# Fitting a nanobody to sporulation initiation phosphotransferase F

How can a binder cover greasy side chains without stranding the polar groups among them? This site on sporulation initiation phosphotransferase F, from Pirellulaceae, mixes leucines and valines with acidic residues and backbone groups, which give up water when buried.

The target sequence is MRNSEHPIMLITDDDRAFRETMAEVFARRGFEPILAANGDEAIHVAQGTTVHVALFDFHMPERTGLESISACRSLGINIPYILLTGGLDQAIATQAESVEVFSLLEKPVSIQIVTGVVKDAMASHYPWYEAGR

The starting nanobody is EVQLVESGGGLVQAGESLRLSCAASGSYYIFLTMGWYRQPPGKQREGVAAIKLFGETEYAESVKGRFAISKANAKNTVYLQMNSLRPEDTAVYYCKVSGFGREYWGQGTQVTVSS

Here is the predicted structure of the unmutated complex.
Amino acid sequence: MRNSEHPIMLITDDDRAFRETMAEVFARRGFEPILAANGDEAIHVAQGTTVHVALFDFHMPERTGLESISACRSLGINIPYILLTGGLDQAIATQAESVEVFSLLEKPVSIQIVTGVVKDAMASHYPWYEAGR
Amino acid sequence: EVQLVESGGGLVQAGESLRLSCAASGSYYIFLTMGWYRQPPGKQREGVAAIKLFGETEYAESVKGRFAISKANAKNTVYLQMNSLRPEDTAVYYCKVSGFGREYWGQGTQVTVSS
Repeated sequence: MRNSEHPIMLITDDDRAFRETMAEVFARRGFEPILAANGDEAIHVAQGTTVHVALFDFHMPERTGLESISACRSLGINIPYILLTGGLDQAIATQAESVEVFSLLEKPVSIQIVTGVVKDAMASHYPWYEAGR
Repeated sequence: EVQLVESGGGLVQAGESLRLSCAASGSYYIFLTMGWYRQPPGKQREGVAAIKLFGETEYAESVKGRFAISKANAKNTVYLQMNSLRPEDTAVYYCKVSGFGREYWGQGTQVTVSS
């Protein structure tokens, strides 16, 4: 049984302070965070690097988090995606379900909730992952 | 980890009311649908009522006008108000929450309606 896997997490948000805060939170929890400031950067990262879980903010310039996830899915990058949104409506919820996000979280959201959801996504998708460490 | 805990079941006489509640604990997930199912003695589990994220409701014909489903989003809790209860409403009542390819069921709560 192999056990040298380490979780690699893509964090995509145009808010630098938020990106860097989340990176610090998850680095302390054993993740290797990779940051993207927009959807195009995120897609390039996901194509060029093995990523296990991705966190996307919905509201970003040029292309939304959902549009970015849809693009990644179309490229065959089938990892658990977690979407954050400051304004949840039926259209966002419907589209999030259609692109098969793992979870949708409405801002404001605590670090405890985000870390819990990311760990759940990892545990449900990767047999080598051990949550709670 | 999502756990559903039902409460509010019991023994009542026909014509009385009960209010069931179901709280989702251990997770802060947004669920797209929350609802109630029931399994009468010796029968298959059947849908009773459902409520969607933005408030749209559905009811089984047998309970329309007597039962009302509601939710408290801040508590991740769904309720079933059961009025004008009949002996045929006797069943184990289960809550269910679902969304994004996952579903979770409660352990069930017994409702018994005597004549």

All structures and binding effects here come from modelling, and none has been tested experimentally. Numbering runs sequentially along each chain, without an antibody scheme. Each mutant is made from, and compared with, the best design so far.

## L32Y

What happens when CDR1's Leu32 becomes tyrosine? Predicted binding is sharply reduced. Leucine rests against target Glu97, and tyrosine reaches Ala93 as well. The added contact brings no benefit, perhaps because a rigid ring fits poorly against this helix.

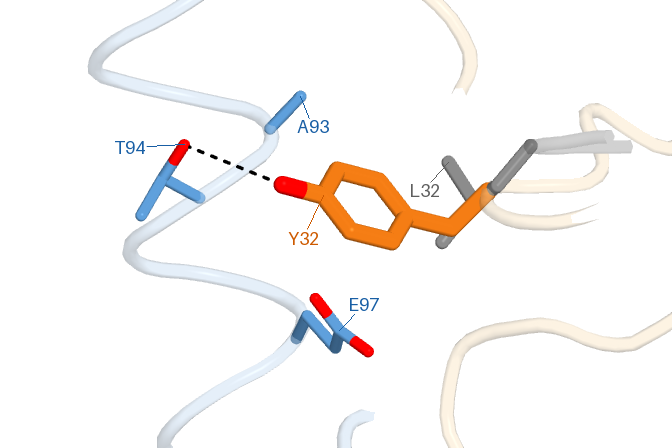
L32Y beside target Ala93 and Glu97, with the old side chain gray, the new one orange and target residues blue. Only one of the repeated predictions is pictured each time, with dashes for its possible hydrogen bonds; some don't hold up in repeat predictions, and the text doesn't count them.

## F100L

Can leucine replace Phe100 in CDR3? The predicted effect is negative. Both touch target Ala96, Glu97 and Val101, but leucine trades Leu104 for Ser103. Although binder Leu53 gains contact with target Leu88, the broad ring probably covers this partly hydrophobic patch better.

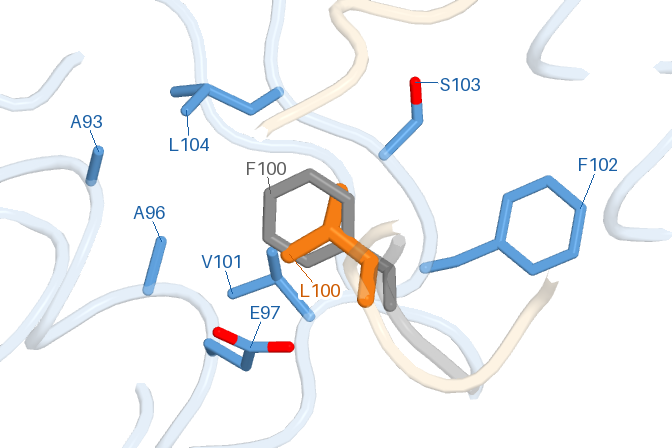
F100L near target Ala96, Glu97, Val101 and Leu104.

## L32F, T33P and F54L

How do two CDR1 changes combine with a smaller CDR2 side chain? The calculation strongly disfavors them, and no reliable binding arrangement emerges. Beforehand, Leu32 meets target Glu97, Phe54 covers target Leu88, Asp89 and Gln90, and Thr33 has no lasting contact. Proline could distort the loop, but its effect cannot be separated from the others.

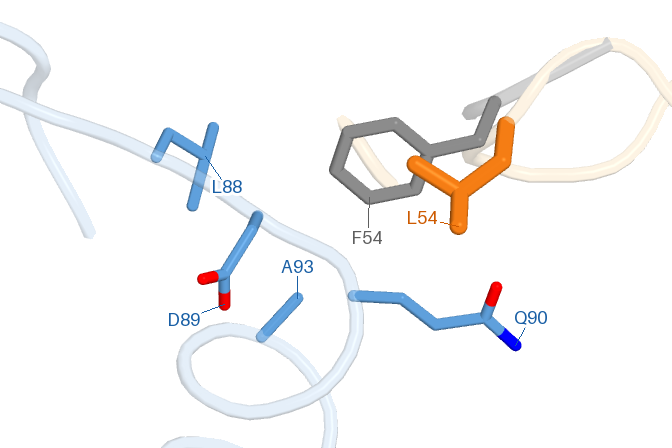
F54L overlaid on the earlier pose, near target Leu88, Asp89 and Gln90.

## L53F, F54D and G99L

What if CDR2's ring moves to position 53, with aspartate behind it and leucine added to CDR3? This mutant is a poorer predicted binder. Phe53 lies against target Leu88 and Gln90, where leucine only brushed Leu88 and Ala93. Asp54, however, merely grazes Gln90 and places a negative charge near target Asp89, a possible cost. Leu99 just reaches target Phe102 and Ser103.

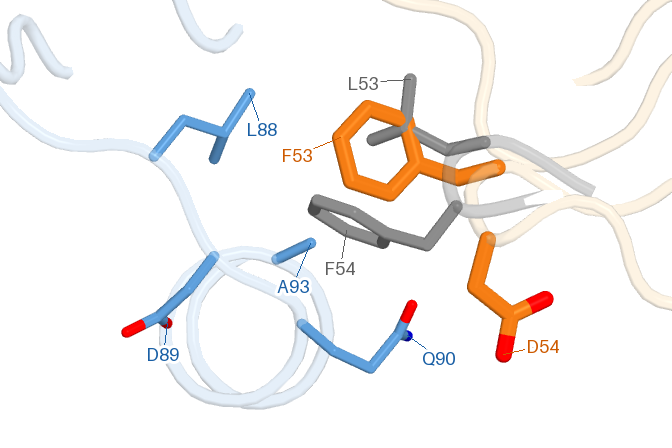
F54D and L53F near target Leu88, Asp89 and Gln90.

## S27N, Y29W and M34Q

What comes of two amides and a tryptophan in CDR1? Predicted binding is improved. Unlike serine, Asn27 engages the target, touching Gly116 and hydrogen bonding to Asp120. Position 29 gives up its own bond to Asp120 and its contact with Val117, settling against target Ser103. Residue 34 has no stable contact either way.

Elsewhere, binder Ile30 forms a backbone-to-backbone hydrogen bond with target Leu104, Leu53 meets target Leu88, and Arg102 bonds to target Ser103. CDR1 seems to sit differently, though no single change can take the credit. All three are carried forward.

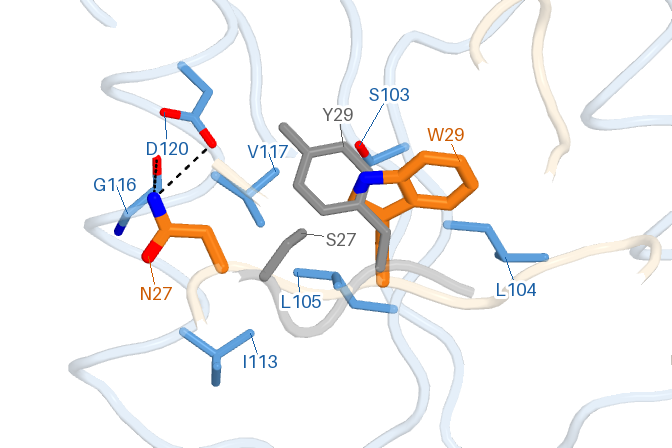
Y29W and S27N near target Ser103, Gly116, Val117 and Asp120.

## G26E, F54R and R102P

How does the design respond to new charges in CDR1 and CDR2 and a proline in CDR3? The predicted effect is strongly negative, leaving the complex uncertain. Gly26 only skimmed target Ile113, but Phe54 covered the Leu88 loop and Arg102 bonded to target Ser103 and the Phe102 backbone. Proline cannot donate such bonds, which may contribute.

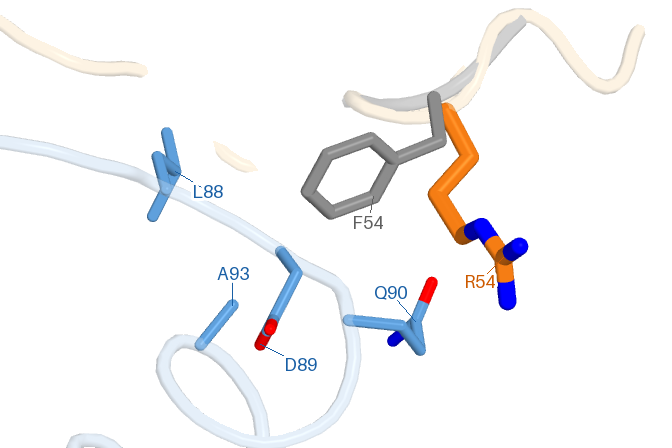
F54R overlaid on the earlier pose, near target Leu88, Asp89 and Gln90.

## W29D, L32F and F54T

What if two rings give way to small polar residues while position 32 gains one? The mutant is heavily disfavored by the calculation and has no dependable placement. The replaced residues touched target Ser103, Glu97 and the Leu88 loop, respectively, so the trouble could lie in any of these regions.

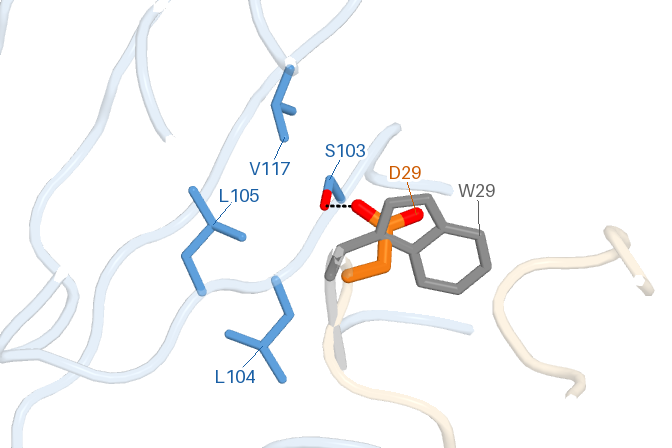
W29D near target Ser103, Leu104 and Leu105.

## N27R

Does arginine suit position 27 in CDR1? The modelled interaction gets much weaker. Arginine forms a salt bridge with target Asp120 and bonds to the Gly116 backbone. Yet binder Leu53 loses target Leu88, and Arg102 loses its bond to target Ser103. Accommodating the long side chain may shift the whole nanobody, at a cost the salt bridge cannot repay.

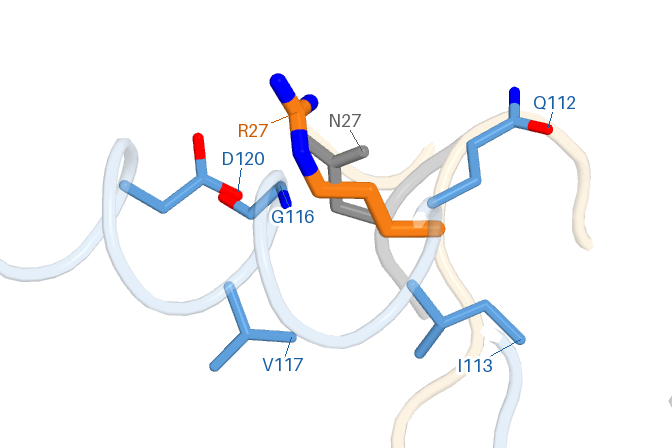
N27R near target Gly116 and Asp120.

## Y28L, I30V and F54N

What follows from shrinking three side chains across CDR1 and CDR2? The result is a better predicted binder. Leu28 only brushes target Leu105 and Ile113, whereas tyrosine rested on Ile113. Val30 keeps target Leu88 and Leu104, including the backbone bond, and adds Leu105. Asn54 covers less than phenylalanine, but its backbone hydrogen bonds to target Gln90. Less bulk may allow closer seating, and all three changes are kept.

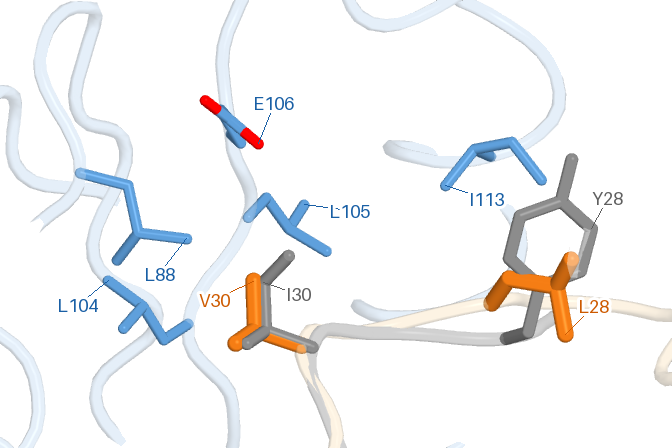
I30V and Y28L near target Leu88, Leu104, Leu105 and Ile113.

## L53S

Can serine stand in for Leu53 in CDR2? Predicted binding is greatly reduced, and the model finds no trustworthy pose. Leu53 lies against target Leu88. A small hydroxyl side chain cannot reproduce that nonpolar contact, suggesting that it helps anchor CDR2.

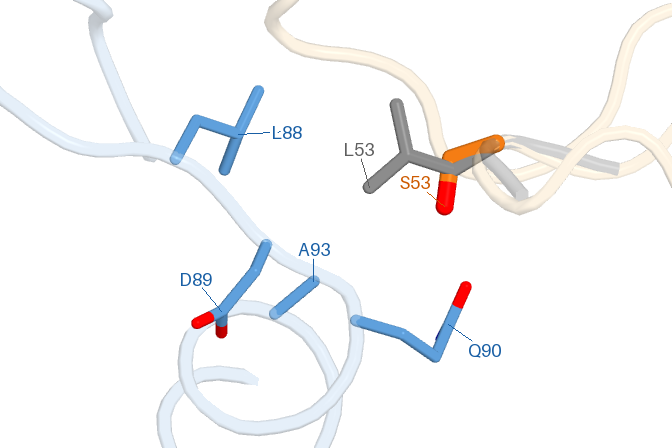
L53S overlaid on the earlier pose, near target Leu88 and Gln90.

## V30G, L53I and R102I

How does glycine in CDR1 fare alongside isoleucines in CDR2 and CDR3? The calculation strongly disfavors this mutant and cannot place it reliably. Glycine removes the side chain that touched target Leu88, Leu104 and Leu105. Ile53 reshapes another partner of Leu88, and Ile102 lacks arginine's hydrogen-bonding group. Any of these might matter.

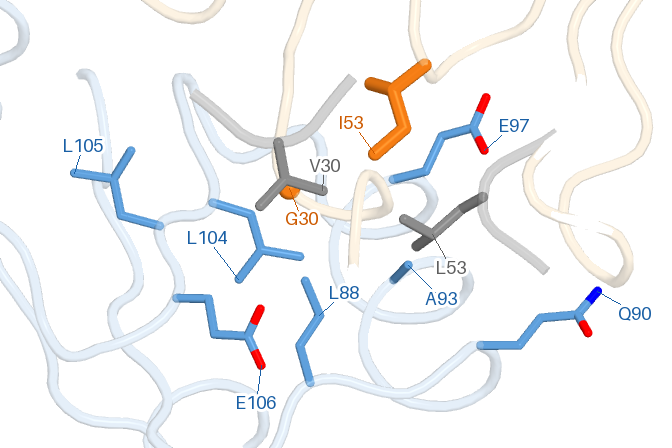
V30G and L53I near target Leu88, Leu104 and Leu105.

## N27Q, V30A and R102L

What about a longer amide, a shorter hydrophobe and the removal of a CDR3 charge? The predicted effect is severely negative, with no settled arrangement. Asn27 bonded to target Gly116 and Asp120, Val30 touched the target's leucine cluster, and Arg102 bonded to target Phe102 and Ser103. Even chemically modest changes may disturb reach and fit.

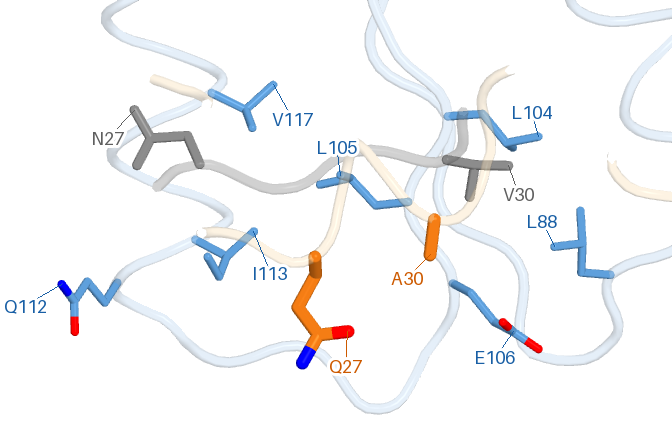
N27Q and V30A overlaid on the earlier pose, near target Leu104, Leu105 and Ile113.

## W29Y

What does returning position 29 of CDR1 to tyrosine do? The modelled interaction gets stronger. Both rings lie against target Ser103, so the contacts do not explain the gain. Tyrosine stays in the best design so far, without regaining its original contacts with target Val117 and Asp120.

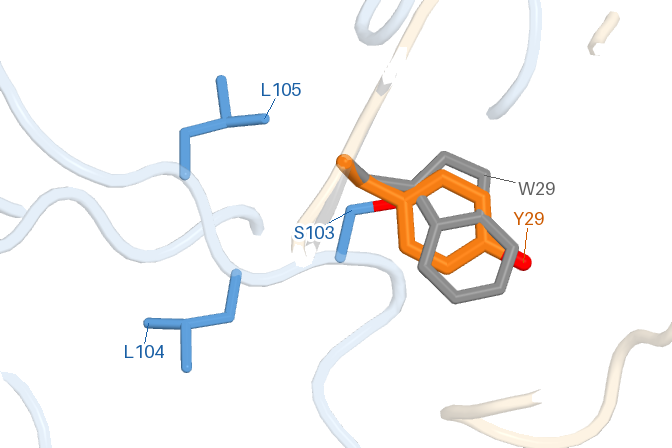
W29Y near target Ser103, Leu104 and Leu105.

## Y29W, N54F and R102T

What if two earlier rings return while binder Arg102 becomes threonine? This is a far poorer predicted binder. Trp29 still meets target Ser103, and Phe54 touches target Asp89 and Gln90 but lacks the backbone bond. Thr102 loses all of arginine's steady contacts. That loss is a plausible cause, though Y29W also undoes the preceding gain.

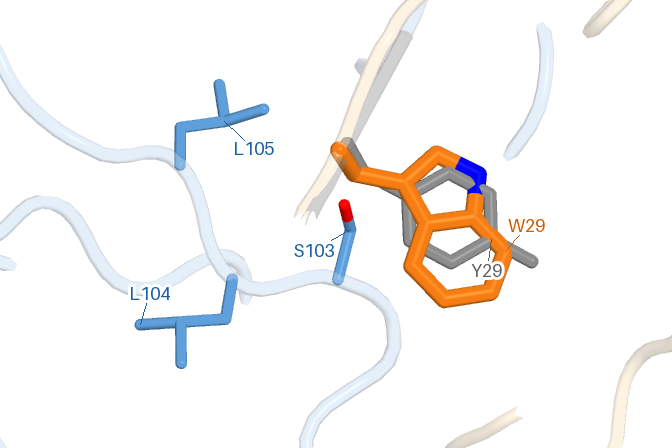
Y29W near target Ser103, Leu104 and Leu105.

## V30I

How much does one extra carbon matter at CDR1 position 30? The predicted effect is large and negative. Isoleucine retains target Leu88, Leu104 and the backbone bond, but loses Leu105. The fit here appears tight, and this reversal suggests that valine contributed to the earlier three-change gain.

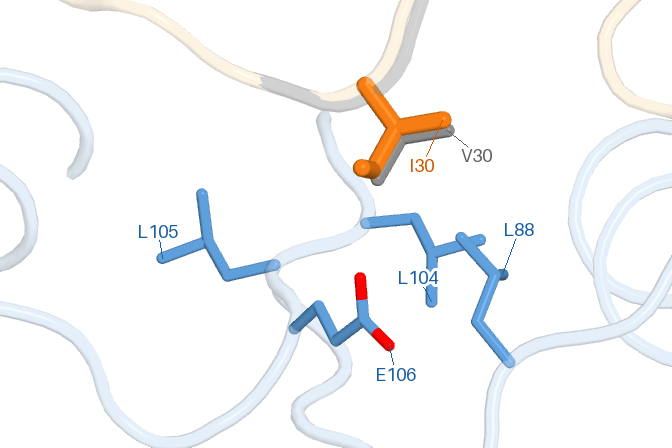
V30I near target Leu88, Leu104 and Leu105.

## Y29H, V30A and L32F

What happens when CDR1 shrinks at two positions and grows at a third? The modelled interaction gets far weaker. His29 still touches target Ser103. Ala30 holds on to target Leu104 and the backbone bond but loses Leu88 and Leu105, while Phe32 adds target Ala93 to Glu97, as tyrosine did. Both an underfilled position 30 and a bulky position 32 could be responsible.

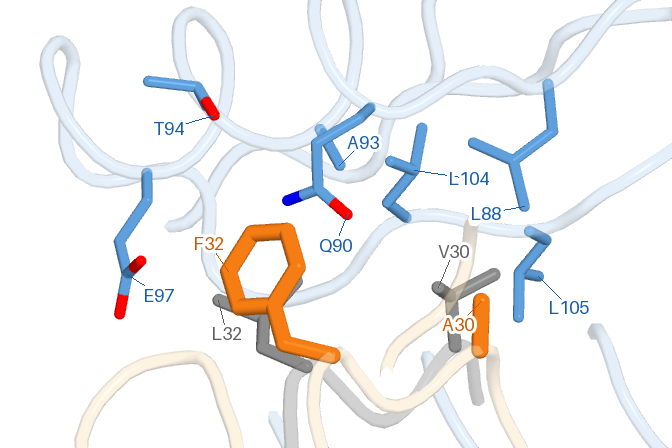
V30A and L32F near target Leu88, Ala93, Glu97, Leu104 and Leu105.

## R102Y

Can tyrosine take over from binder Arg102 in CDR3? Predicted binding is drastically reduced, and the pose becomes uncertain. Arginine lies along target Phe102 while bonding to its backbone and to Ser103. Tyrosine offers a flat surface, but presumably cannot match arginine's flexible reach and multiple hydrogen-bond donors.

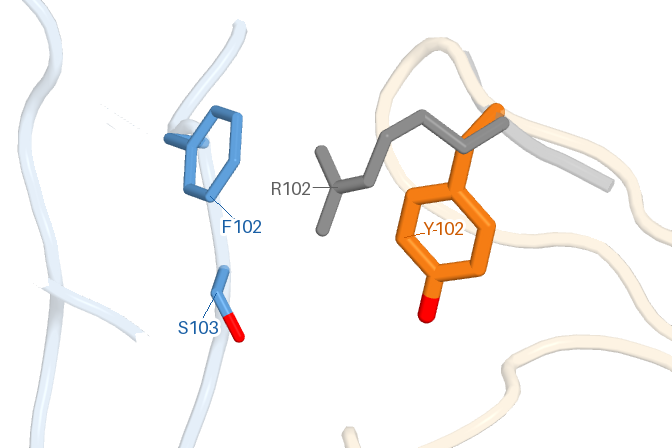
R102Y near target Phe102 and Ser103.

## N27S, L28Y and G99Q

What if two CDR1 residues revert while CDR3 gains a glutamine? The calculation disfavors this by a wide margin and yields no convincing complex. Serine may be too short for Asn27's bonds to target Gly116 and Asp120. The other changes add bulk where Leu28 only grazed the target and Gly99 had no lasting contact. Their separate effects are unresolved.

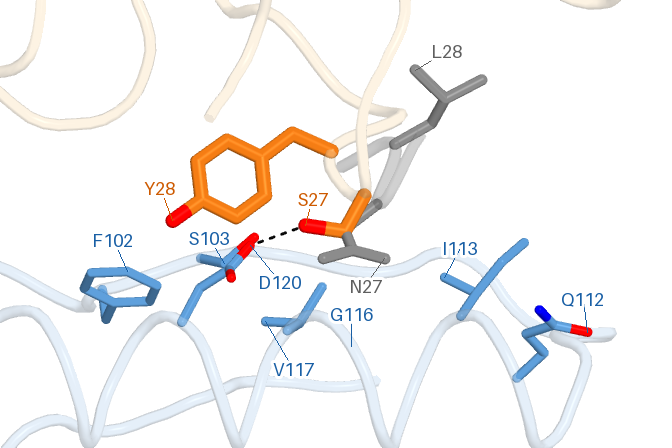
N27S and L28Y near target Ile113, Gly116 and Asp120.

## The resulting design

The best design overall is the one produced by W29Y: EVQLVESGGGLVQAGESLRLSCAASGNLYVFLTQGWYRQPPGKQREGVAAIKLNGETEYAESVKGRFAISKANAKNTVYLQMNSLRPEDTAVYYCKVSGFGREYWGQGTQVTVSS

It differs from the start by S27N, Y28L, I30V, M34Q and F54N. It is a far better predicted binder, with a confidently modelled interface.

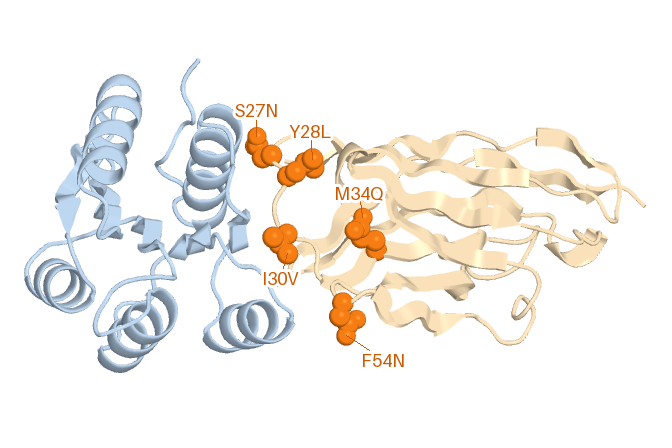
The final complex, with the target pale blue, the binder pale orange and side chains that differ from the start as orange spheres.

## What this target wants

The predictions favor closely sized aliphatic residues at the target's leucine cluster. Binder Val30 touches Leu88, Leu104 and Leu105 while bonding backbone to backbone with Leu104, and Leu53 also covers Leu88. Nearby, they favor phenylalanine at binder position 100, leucine at 32 and tyrosine over tryptophan at 29.

For polar contacts, they favor binder Asn27 at target Gly116 and Asp120, and binder Arg102 at target Phe102 and Ser103. Asn54 and Leu28 belong to a favored combination but are never tested alone.

The predictions argue against isoleucine at binder position 30, a ring at 32, serine at 53, arginine at 27 and replacing Arg102. On this surface, an extra contact or salt bridge seems to be worth less than preserving the fit across all three loops.